# Fitting an antibody to a DUF3768 protein

A tyrosine ends the chain of our target, a bacterial DUF3768 domain-containing protein, and the starting antibody Fv gathers its VL loops around that ring. Every structure and binding effect here is inferred by computation, not observed.

Target sequence: MNTEEITKIAALNDEYRRGTRFTVTRGVQEVIDFLGLIQAVRDYANFNEDNDPYGEHAFGKLDWYEETIYWKIDYYDQMLETWHSPLSPDCHRVLTIMLAEEY

Starting VH and VL: VH: EVQLVESGGGLVQPGGSLRLSCAASGFTDKYVFMHWVRQAPGKGLEWVARIFPVNGRTRYADSVKGRFTISADTSKNTAYLQMNSLRAEDTAVYYCSRGSREAGYAMAVWGQGTLVTVSS VL: DIQMTQSPSSLSASVGDRVTITCRASQDVGFFLAWYQQKPGKAPKLLIYSIKSLQSGVPSRFSGSRSGTDFTLTISSLQPEDFATYYCQQHNKAPLTFGQGTKVEIK

Predicted structure:
Amino acid sequence: MNTEEITKIAALNDEYRRGTRFTVTRGVQEVIDFLGLIQAVRDYANFNEDNDPYGEHAFGKLDWYEETIYWKIDYYDQMLETWHSPLSPDCHRVLTIMLAEEY
Amino acid sequence: EVQLVESGGGLVQPGGSLRLSCAASGFTDKYVFMHWVRQAPGKGLEWVARIFPVNGRTRYADSVKGRFTISADTSKNTAYLQMNSLRAEDTAVYYCSRGSREAGYAMAVWGQGTLVTVSS
Amino acid sequence: DIQMTQSPSSLSASVGDRVTITCRASQDVGFFLAWYQQKPGKAPKLLIYSIKSLQSGVPSRFSGSRSGTDFTLTISSLQPEDFATYYCQQHNKAPLTFGQGTKVEIK
């Protein structure tokens, strides 16, 4: 039963990441082939027990030319003030794409 | 608010056994990892074991594999640590802790600890 | 296994000082890096999770940062209640591992 909750969270996060809403840091705006990087984040599927130990699909790491890129989904209430459950229909997700050095 | 209370610590001879309990009260999110973390006198923290009660999966530190067993009873909101074949180096305060999504799975809640002394 | 090497093992500081504690991971830990505070005779207390996120109720003088596999806990202006032992921890890959601790003492 609760394994299904993790699967639902991962599906919601995958759907959100493949959407059109994201925040990028200053360094990410200046990478080689910025639009290609955004698509690589949308297509990211390199999840395993070593890099996604909790199974939520809520963050990842990828190499992009000479840069190391992190992306991350955070869960907030509608006011973007406090943590909110990722299963809540009122959860506001924020996807951030950043250089590893910027985090 | 979630609170954790350990029990079951005590004095035991080498080769003996003890069972620790960690009772949880309060609840905000049902998706949790339960851990045991120990601290020998004057030493740092050492992770011992975890269980994900959702699916019963467990992981152990190498120093305790084959001797300790973590388990959970979700109906009682309680985790257990069965410690067998105890050794002097197992002497420590044993904490239980809870990792959950609201703190990035970091151990946001800790019990007060229960002392286990393994001595002849 | 992922080793966490914490430095310094102890330091002396005065109230108001800026304190920096460093932790190095032997492998990538993703965002699963936390900092804990422990006072004598008490359980550890979570300060920072996910590298730089403050736990509820933790004062803003605490901050976390990362450079590669080096992680830093900073206390911008040390207060009397901050004299304690601090631990970093990775929880990306079992076995979960702590740094050896940094004891912050009154100068």
């Amino acid at each position: 039963m609760n394994t299904e909750e993790i699967t639902k969270i991962a599906a919601l996060n995958d759907e959100y990441r493949r959407g059109t809403r994201f925040t990028v840091t200053r360094g990410v705006q200046e990478v080689i082939d910025f639009l290609g990087l955004i698509q690589a984040v949308r297509d990211y599927a390199n999840f395993n027990e070593d890099n996604d130990p909790y199974g939520e699909h809520a963050f990842g790491k990828l190499d992009w030319y000479e840069e190391t890129i992190y992306w991350k989904i955070d869960y907030y209430d509608q006011m973007l003030e406090t943590w909110h459950s990722p299963l809540s229909p009122d959860c506001h997700r924020v996807l951030t794409i950043m250089l590893a050095e910027e985090y | 608010e979630v609170q954790l209370v350990e029990s079951g610590g005590g004095l035991v001879q080498p080769g003996g056994s003890l069972r620790l309990s960690c009772a949880a009260s309060g609840f905000t999110d049902k998706y949790v990892f339960m851990h045991w973390v120990r601290q020998a006198p004057g030493k740092g923290l050492e992770w011992v074991a975890r269980i994900f009660p959702v699916n019963g999966r467990t992981r152990y530190a190498d120093s305790v594999k084959g001797r300790f067993t973590i388990s959970a009873d979700t109906s009682k909101n309680t985790a257990y640590l069965q410690m067998n074949s105890l050794r002097a180096e197992d002497t420590a305060v044993y904490y239980c802790s809870r990792g959950s999504r609201e703190a990035g799975y970091a151990m946001a809640v800790w019990g007060q600890g229960t002392l286990v002394t393994v001595s002849s | 296994d992922i080793q966490m090497t914490q430095s310094p093992s102890s330091l002396s500081a005065s109230v108001g000082d800026r304190v920096t504690i460093t932790c190095r991971a032997s492998q990538d830990v993703g965002f699963f890096l936390a900092w804990y505070q422990q006072k004598p005779g008490k359980a550890p207390k979570l300060l920072i999770y996910s590298i730089k996120s403050l736990q509820s109720g933790v004062p803003s003088r605490f901050s976390g940062s990362r450079s590669g596999t080096d992680f830093t806990l900073t206390i911008s202006s040390l207060q009397p209640e901050d004299f304690a032992t601090y631990y970093c921890q990775q929880h990306n890959k079992a076995p979960l591992t702590f740094g050896q601790g940094t004891k912050v003492e009154i100068k």

Numbering runs sequentially along each chain. Each design is built on and compared with the current lead, initially the starting antibody.

## The VL loops and VH CDR-H1

Do VH Arg57 to Lys, VL Gly30 to Arg and VL Lys93 to Arg improve affinity? No, predicted affinity is much poorer. Only VL Lys93 originally reaches the target, grazing its Asp50. The new design has no reliable pose, so contacts cannot explain the loss.

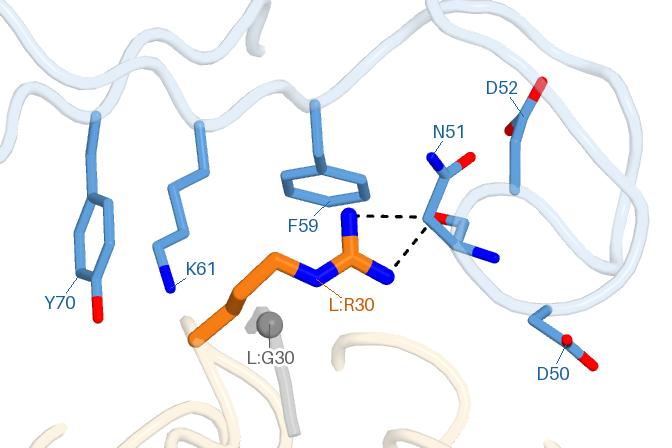
VL Gly30 to Arg near target Asn51, Lys61 and Tyr70, with the old side chain gray, the new orange and target residues blue. Here and below, any dashes link polar atoms that lie close in one sampled model; the description keeps to bonds found in a majority of the models.

Could VH Asn55 to Asp with VL Phe31 to Val cost some grip? Yes, the predicted grip loosens sharply, leaving no dependable pose. VH Asn55 only brushes target Thr3, whereas VL Phe31 nestles against target Phe59, Tyr70, Lys72 and Tyr103. Valine may be too small for that surface, though either swap could be responsible.

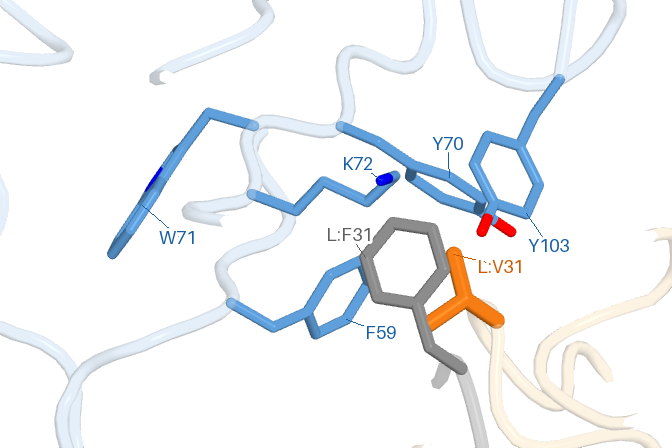
VL Phe31 to Val beside target Phe59, Tyr70, Lys72 and Tyr103.

Suppose we swap VH Tyr31 to Thr, VH Glu102 to Arg and VL Asp28 to Asn: what happens? Predicted binding weakens greatly. The original residues respectively touch target Ile6, touch Trp83 and hydrogen-bond to Tyr70. A ring disappears and two charges change, but without a credible pose the effects are inseparable.

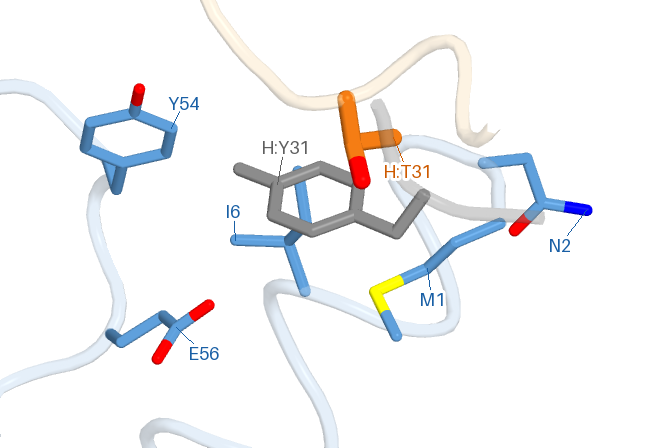
VH Tyr31 to Thr near target Ile6 and Tyr54.

Do VH Tyr31 to Phe and VL Ile51 to Phe raise affinity? No, computed affinity falls steeply, and the pose is unresolved. The old side chains rest on target Ile6 and Tyr103, respectively. Either the missing hydroxyl or crowding beside Tyr103 might matter.

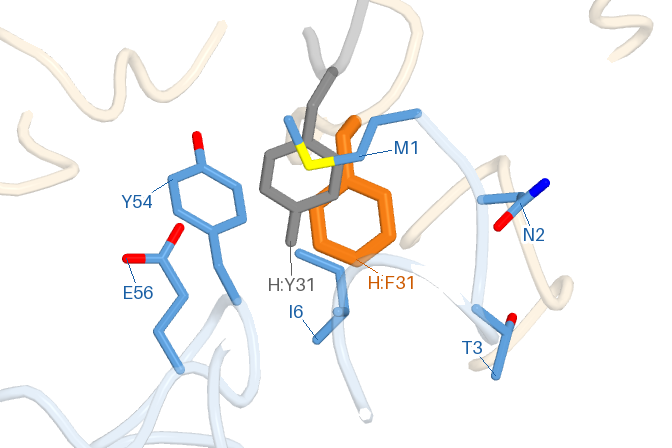
VH Tyr31 to Phe near target Thr3 and Ile6.

Could VH Glu102 to Tyr, VL Asp28 to Glu and VL Ser50 to Thr loosen the grip? Yes, severely in the prediction, with no trustworthy pose. Each adds bulk at an existing contact: the packing on target Trp83, the hydrogen bond to Tyr70 and a backbone hydrogen bond with Tyr103, respectively. Poor fit is one possible cause.

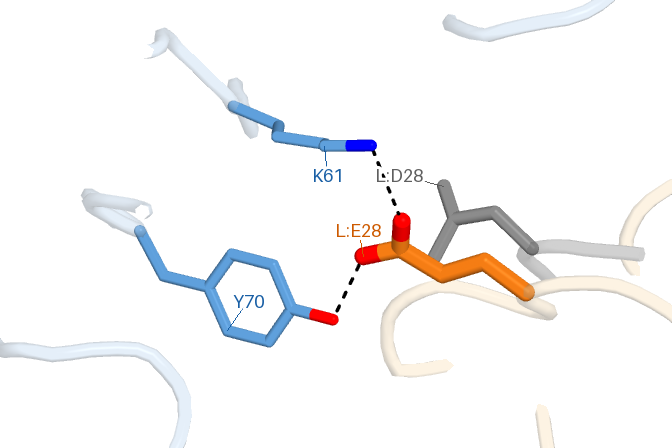
VL Asp28 to Glu beside target Lys61 and Tyr70.

Suppose we introduce VH Lys30 to Ser, VH Tyr31 to Met and VL Gly30 to Arg: how does binding respond? It is predicted to improve greatly, and this becomes the current lead. Where glycine made no lasting contact, VL Arg30 lies against target Asn51, Lys61 and Tyr70 and hydrogen-bonds to the Asn51 backbone, a job suited to its long, polar-tipped side chain.

VH position 30 trades a brush with target Asn2 for packing on Trp83, while position 31 leaves Ile6. The pose shifts, bringing VH Val32 and Phe52 onto target Tyr54. The arginine also appeared in the first design, so credit belongs to the combination.

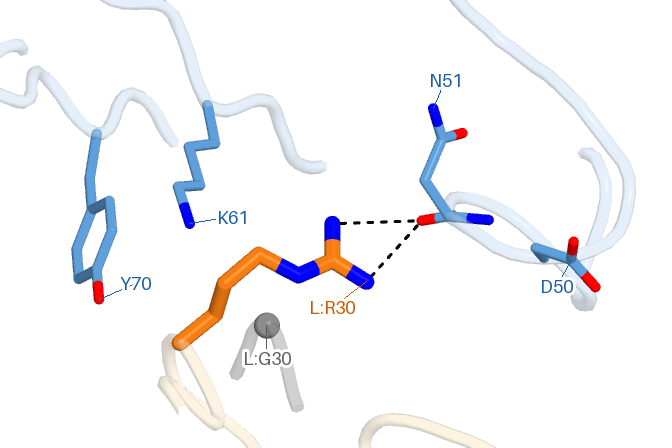
VL Gly30 to Arg with target Asp50, Asn51, Lys61 and Tyr70.

Do VH Tyr105 to Trp and VL Arg30 to Glu improve affinity? No, predicted affinity is far poorer. Tryptophan keeps target Tyr54 but loses Phe59 and the hydrogen bond to Glu56. Glutamate loses the Asn51 bond and merely skims the surface. The tyrosine hydroxyl and the arginine's reach and charge may both matter.

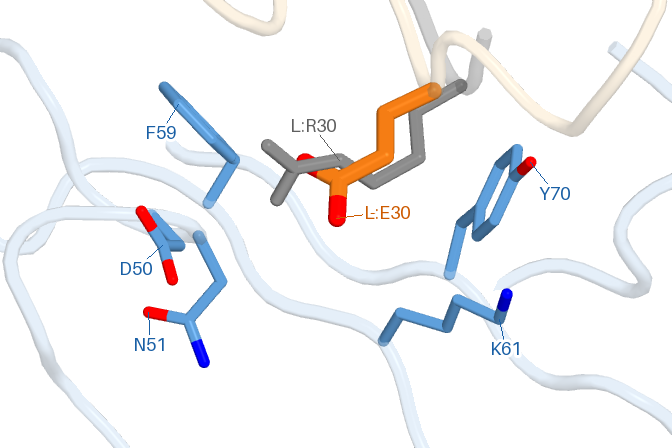
VL Arg30 to Glu near target Asn51, Lys61 and Tyr70.

Could VL Phe31 to Asp with VL His91 to Val cost grip? Yes, the modelled grip loosens drastically, and no convincing pose remains. VL His91 only grazes target Tyr54 in the current lead, while VL Phe31 now also touches target Trp71 and Met98. A small, charged aspartate probably suits this largely hydrophobic pocket poorly.

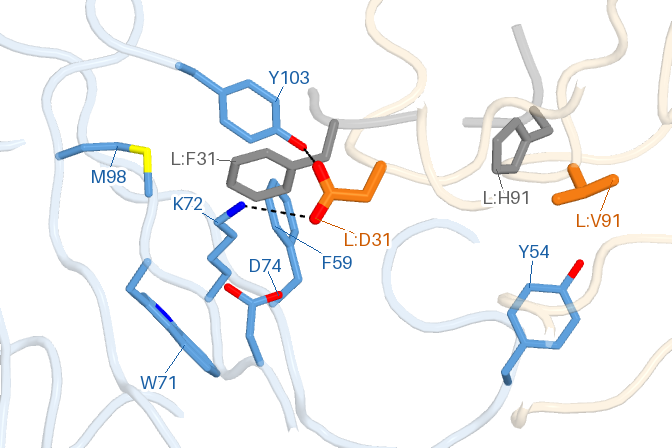
VL Phe31 to Asp and His91 to Val, with target Tyr54, Phe59, Trp71 and Tyr103.

## The interface rim and CDR-L3

What if we make VH Phe27 to Met, VH Arg57 to Ser and VL Lys52 to Ile? Predicted binding weakens markedly. VH position 27 stays out of steady contact. Serine replaces a salt bridge to target Glu49 with a hydrogen bond, and isoleucine loses lysine's packing on target Tyr103. These rim contacts may need long, basic side chains.

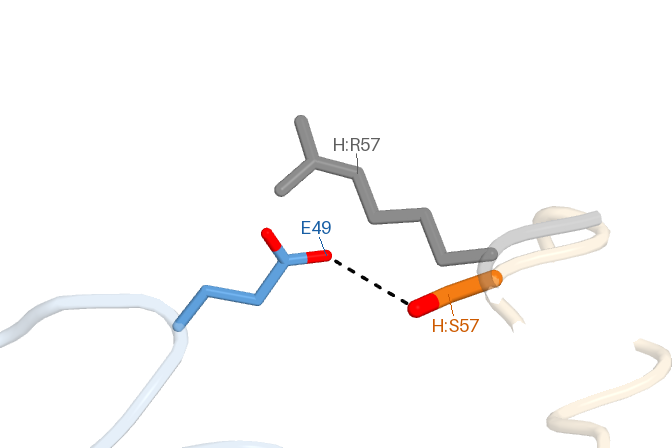
VH Arg57 to Ser beside target Glu49.

Do VL His91 to Leu and VL Lys93 to Arg give better affinity? Yes, predicted affinity improves, making this the current lead. Histidine's faint contact with target Tyr54 goes, and neither new residue steadily touches the target. The benefit may be indirect: VH Met31 gains packing on target Ile6 and Tyr54 and a backbone hydrogen bond with Tyr54, although VH Val32 leaves that ring.

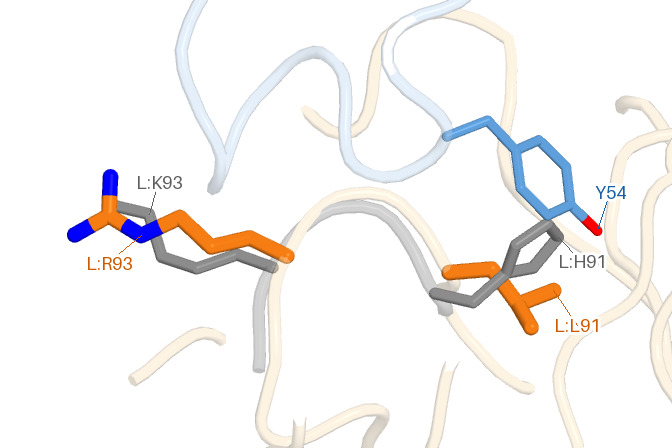
VL His91 to Leu and Lys93 to Arg, with target Tyr54.

## Around target Tyr54 and Phe59

Could VH Asp29 to Gly, VH Ser30 to Thr and VL Phe31 to Tyr cost grip? Yes, the computed grip is far looser, with no reliable pose. VH Asp29 hydrogen-bonds to the target Met1 backbone, though it sits near the like-charged Glu5, and VH Ser30 grazes Met1. Tyrosine brings a hydroxyl to the VL Phe31 pocket. This design cannot separate the effects.

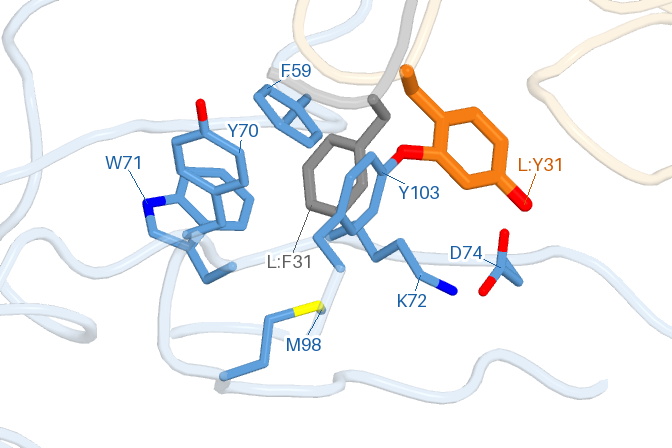
VL Phe31 to Tyr among target Phe59, Trp71, Met98 and Tyr103.

Suppose VH Val32 to Gly is introduced alone: what follows? Predicted binding improves, and this becomes the current lead. Valine only brushes target Tyr54, and glycine makes no lasting contact. VH Ser30 gains packing on target Met1, while VH Met31 releases Tyr54. Contacts do not clearly explain the gain; glycine may let CDR-H1 settle more comfortably.

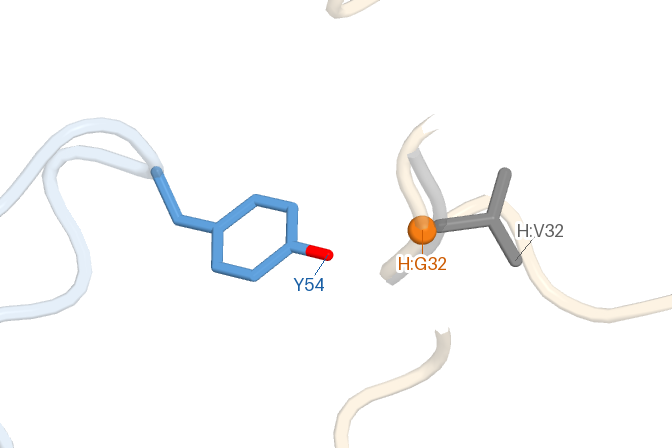
VH Val32 to Gly near target Tyr54.

Does VH Phe33 to Leu improve affinity? No, predicted affinity is much poorer. Leucine still touches target Pro53 and Tyr54, even adding a backbone hydrogen bond with the latter. However, VH Arg50 loses target Pro53 and VH Arg101 loses Phe59. The flat ring probably fits this loop better and helps position its neighbours.

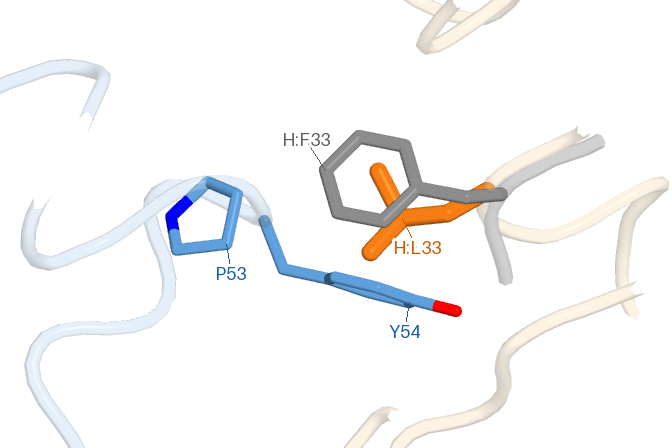
VH Phe33 to Leu against target Pro53 and Tyr54.

Could VH Phe52 to Met cost grip? No, the predicted grip stays about the same, and the current lead is kept. Methionine preserves the packing on target Tyr54 and adds Pro53, suggesting that a flexible hydrophobic side chain can replace the ring here.

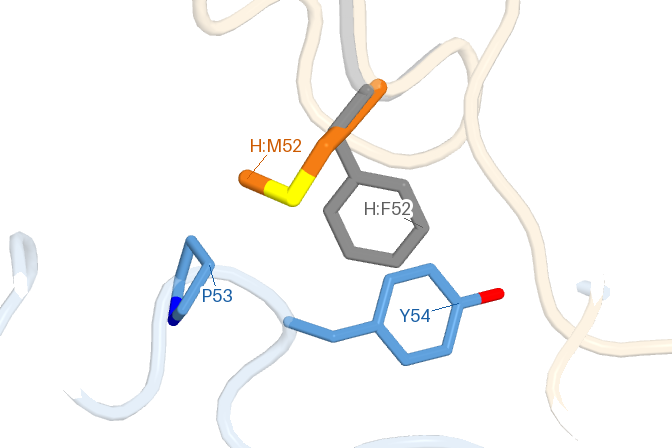
VH Phe52 to Met against target Pro53 and Tyr54.

What happens with VH Arg59 to Tyr? Predicted binding changes little, so the current lead stays. Salt bridges to target Glu49 and Asp50 disappear, and tyrosine finds no steady partner. Surface charge pairs compete with water, which may make these dispensable.

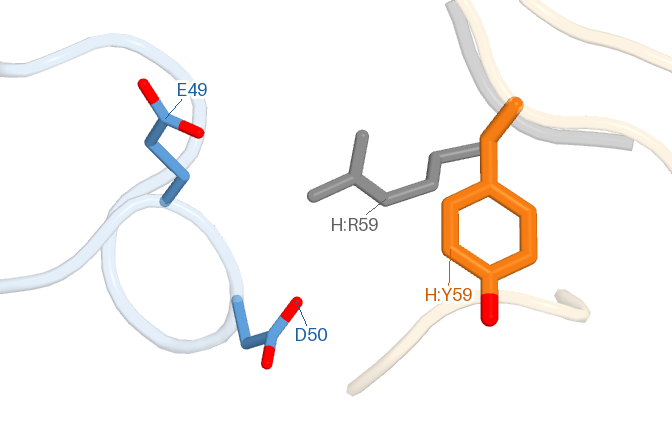
VH Arg59 to Tyr near target Glu49 and Asp50.

Does VL Phe31 to Tyr, by itself, give better affinity? No, predicted affinity drops sharply, and no dependable pose emerges. Phenylalanine fits among target Phe59, Tyr70, Trp71, Lys72, Met98 and Tyr103, and one added hydroxyl is enough to upset the prediction. Together with the valine and aspartate designs, this suggests a snug pocket that needs a nonpolar ring.

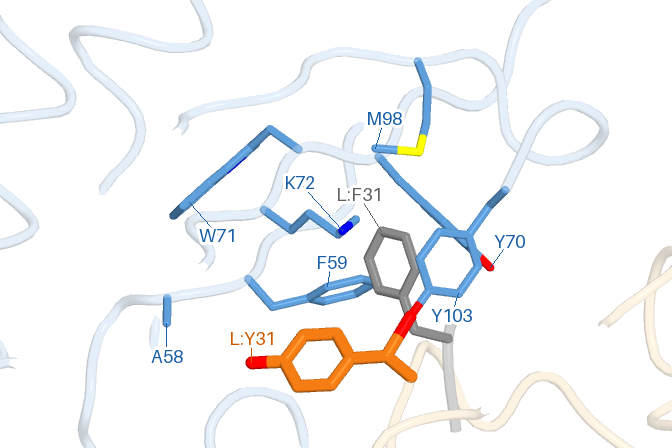
VL Phe31 to Tyr with target Phe59, Tyr70, Trp71, Lys72, Met98 and Tyr103.

## What this target wants

The best design carries VH Lys30 to Ser, Tyr31 to Met and Val32 to Gly, plus VL Gly30 to Arg, His91 to Leu and Lys93 to Arg. It is predicted to bind far better than the start, with a confidently modelled interface.

Final VH and VL: VH: EVQLVESGGGLVQPGGSLRLSCAASGFTDSMGFMHWVRQAPGKGLEWVARIFPVNGRTRYADSVKGRFTISADTSKNTAYLQMNSLRAEDTAVYYCSRGSREAGYAMAVWGQGTLVTVSS VL: DIQMTQSPSSLSASVGDRVTITCRASQDVRFFLAWYQQKPGKAPKLLIYSIKSLQSGVPSRFSGSRSGTDFTLTISSLQPEDFATYYCQQLNRAPLTFGQGTKVEIK

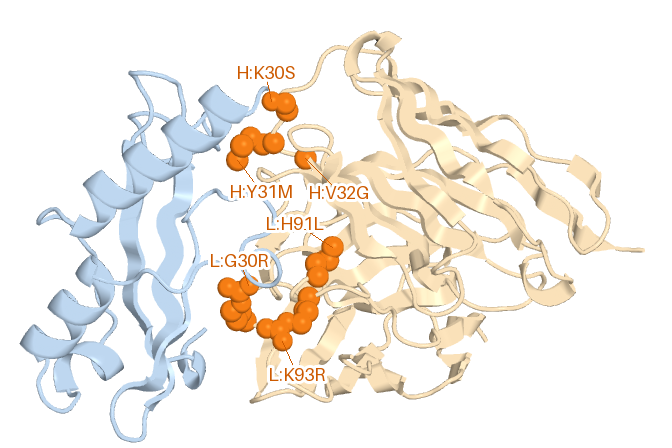
The final complex, with the target pale blue, the binder pale orange and side chains that differ from the start as orange spheres.

The predictions favor two phenylalanines: VL Phe31 in the pocket by target Phe59 and Tyr103, and VH Phe33 against target Pro53 and Tyr54. They also favor glycine at VH 32, while VH 52 accepts phenylalanine or methionine and VH 59 can do without its charge.

The preferred design surrounds these anchors with long, basic side chains: VL Arg30 by target Asn51, VL Lys52 on Tyr103, VH Arg57 at Glu49 and VH Arg101 at Glu56. VH Tyr105 also hydrogen-bonds to target Glu56. None of these was tested alone, so their individual worth is less certain.

Above all, the predictions argue against adding a hydroxyl at VL 31 or trading the ring at VH 33 for leucine. On evidence from combined swaps, they also discourage a small side chain at VL 31 and an acidic one at VL 30 or 31.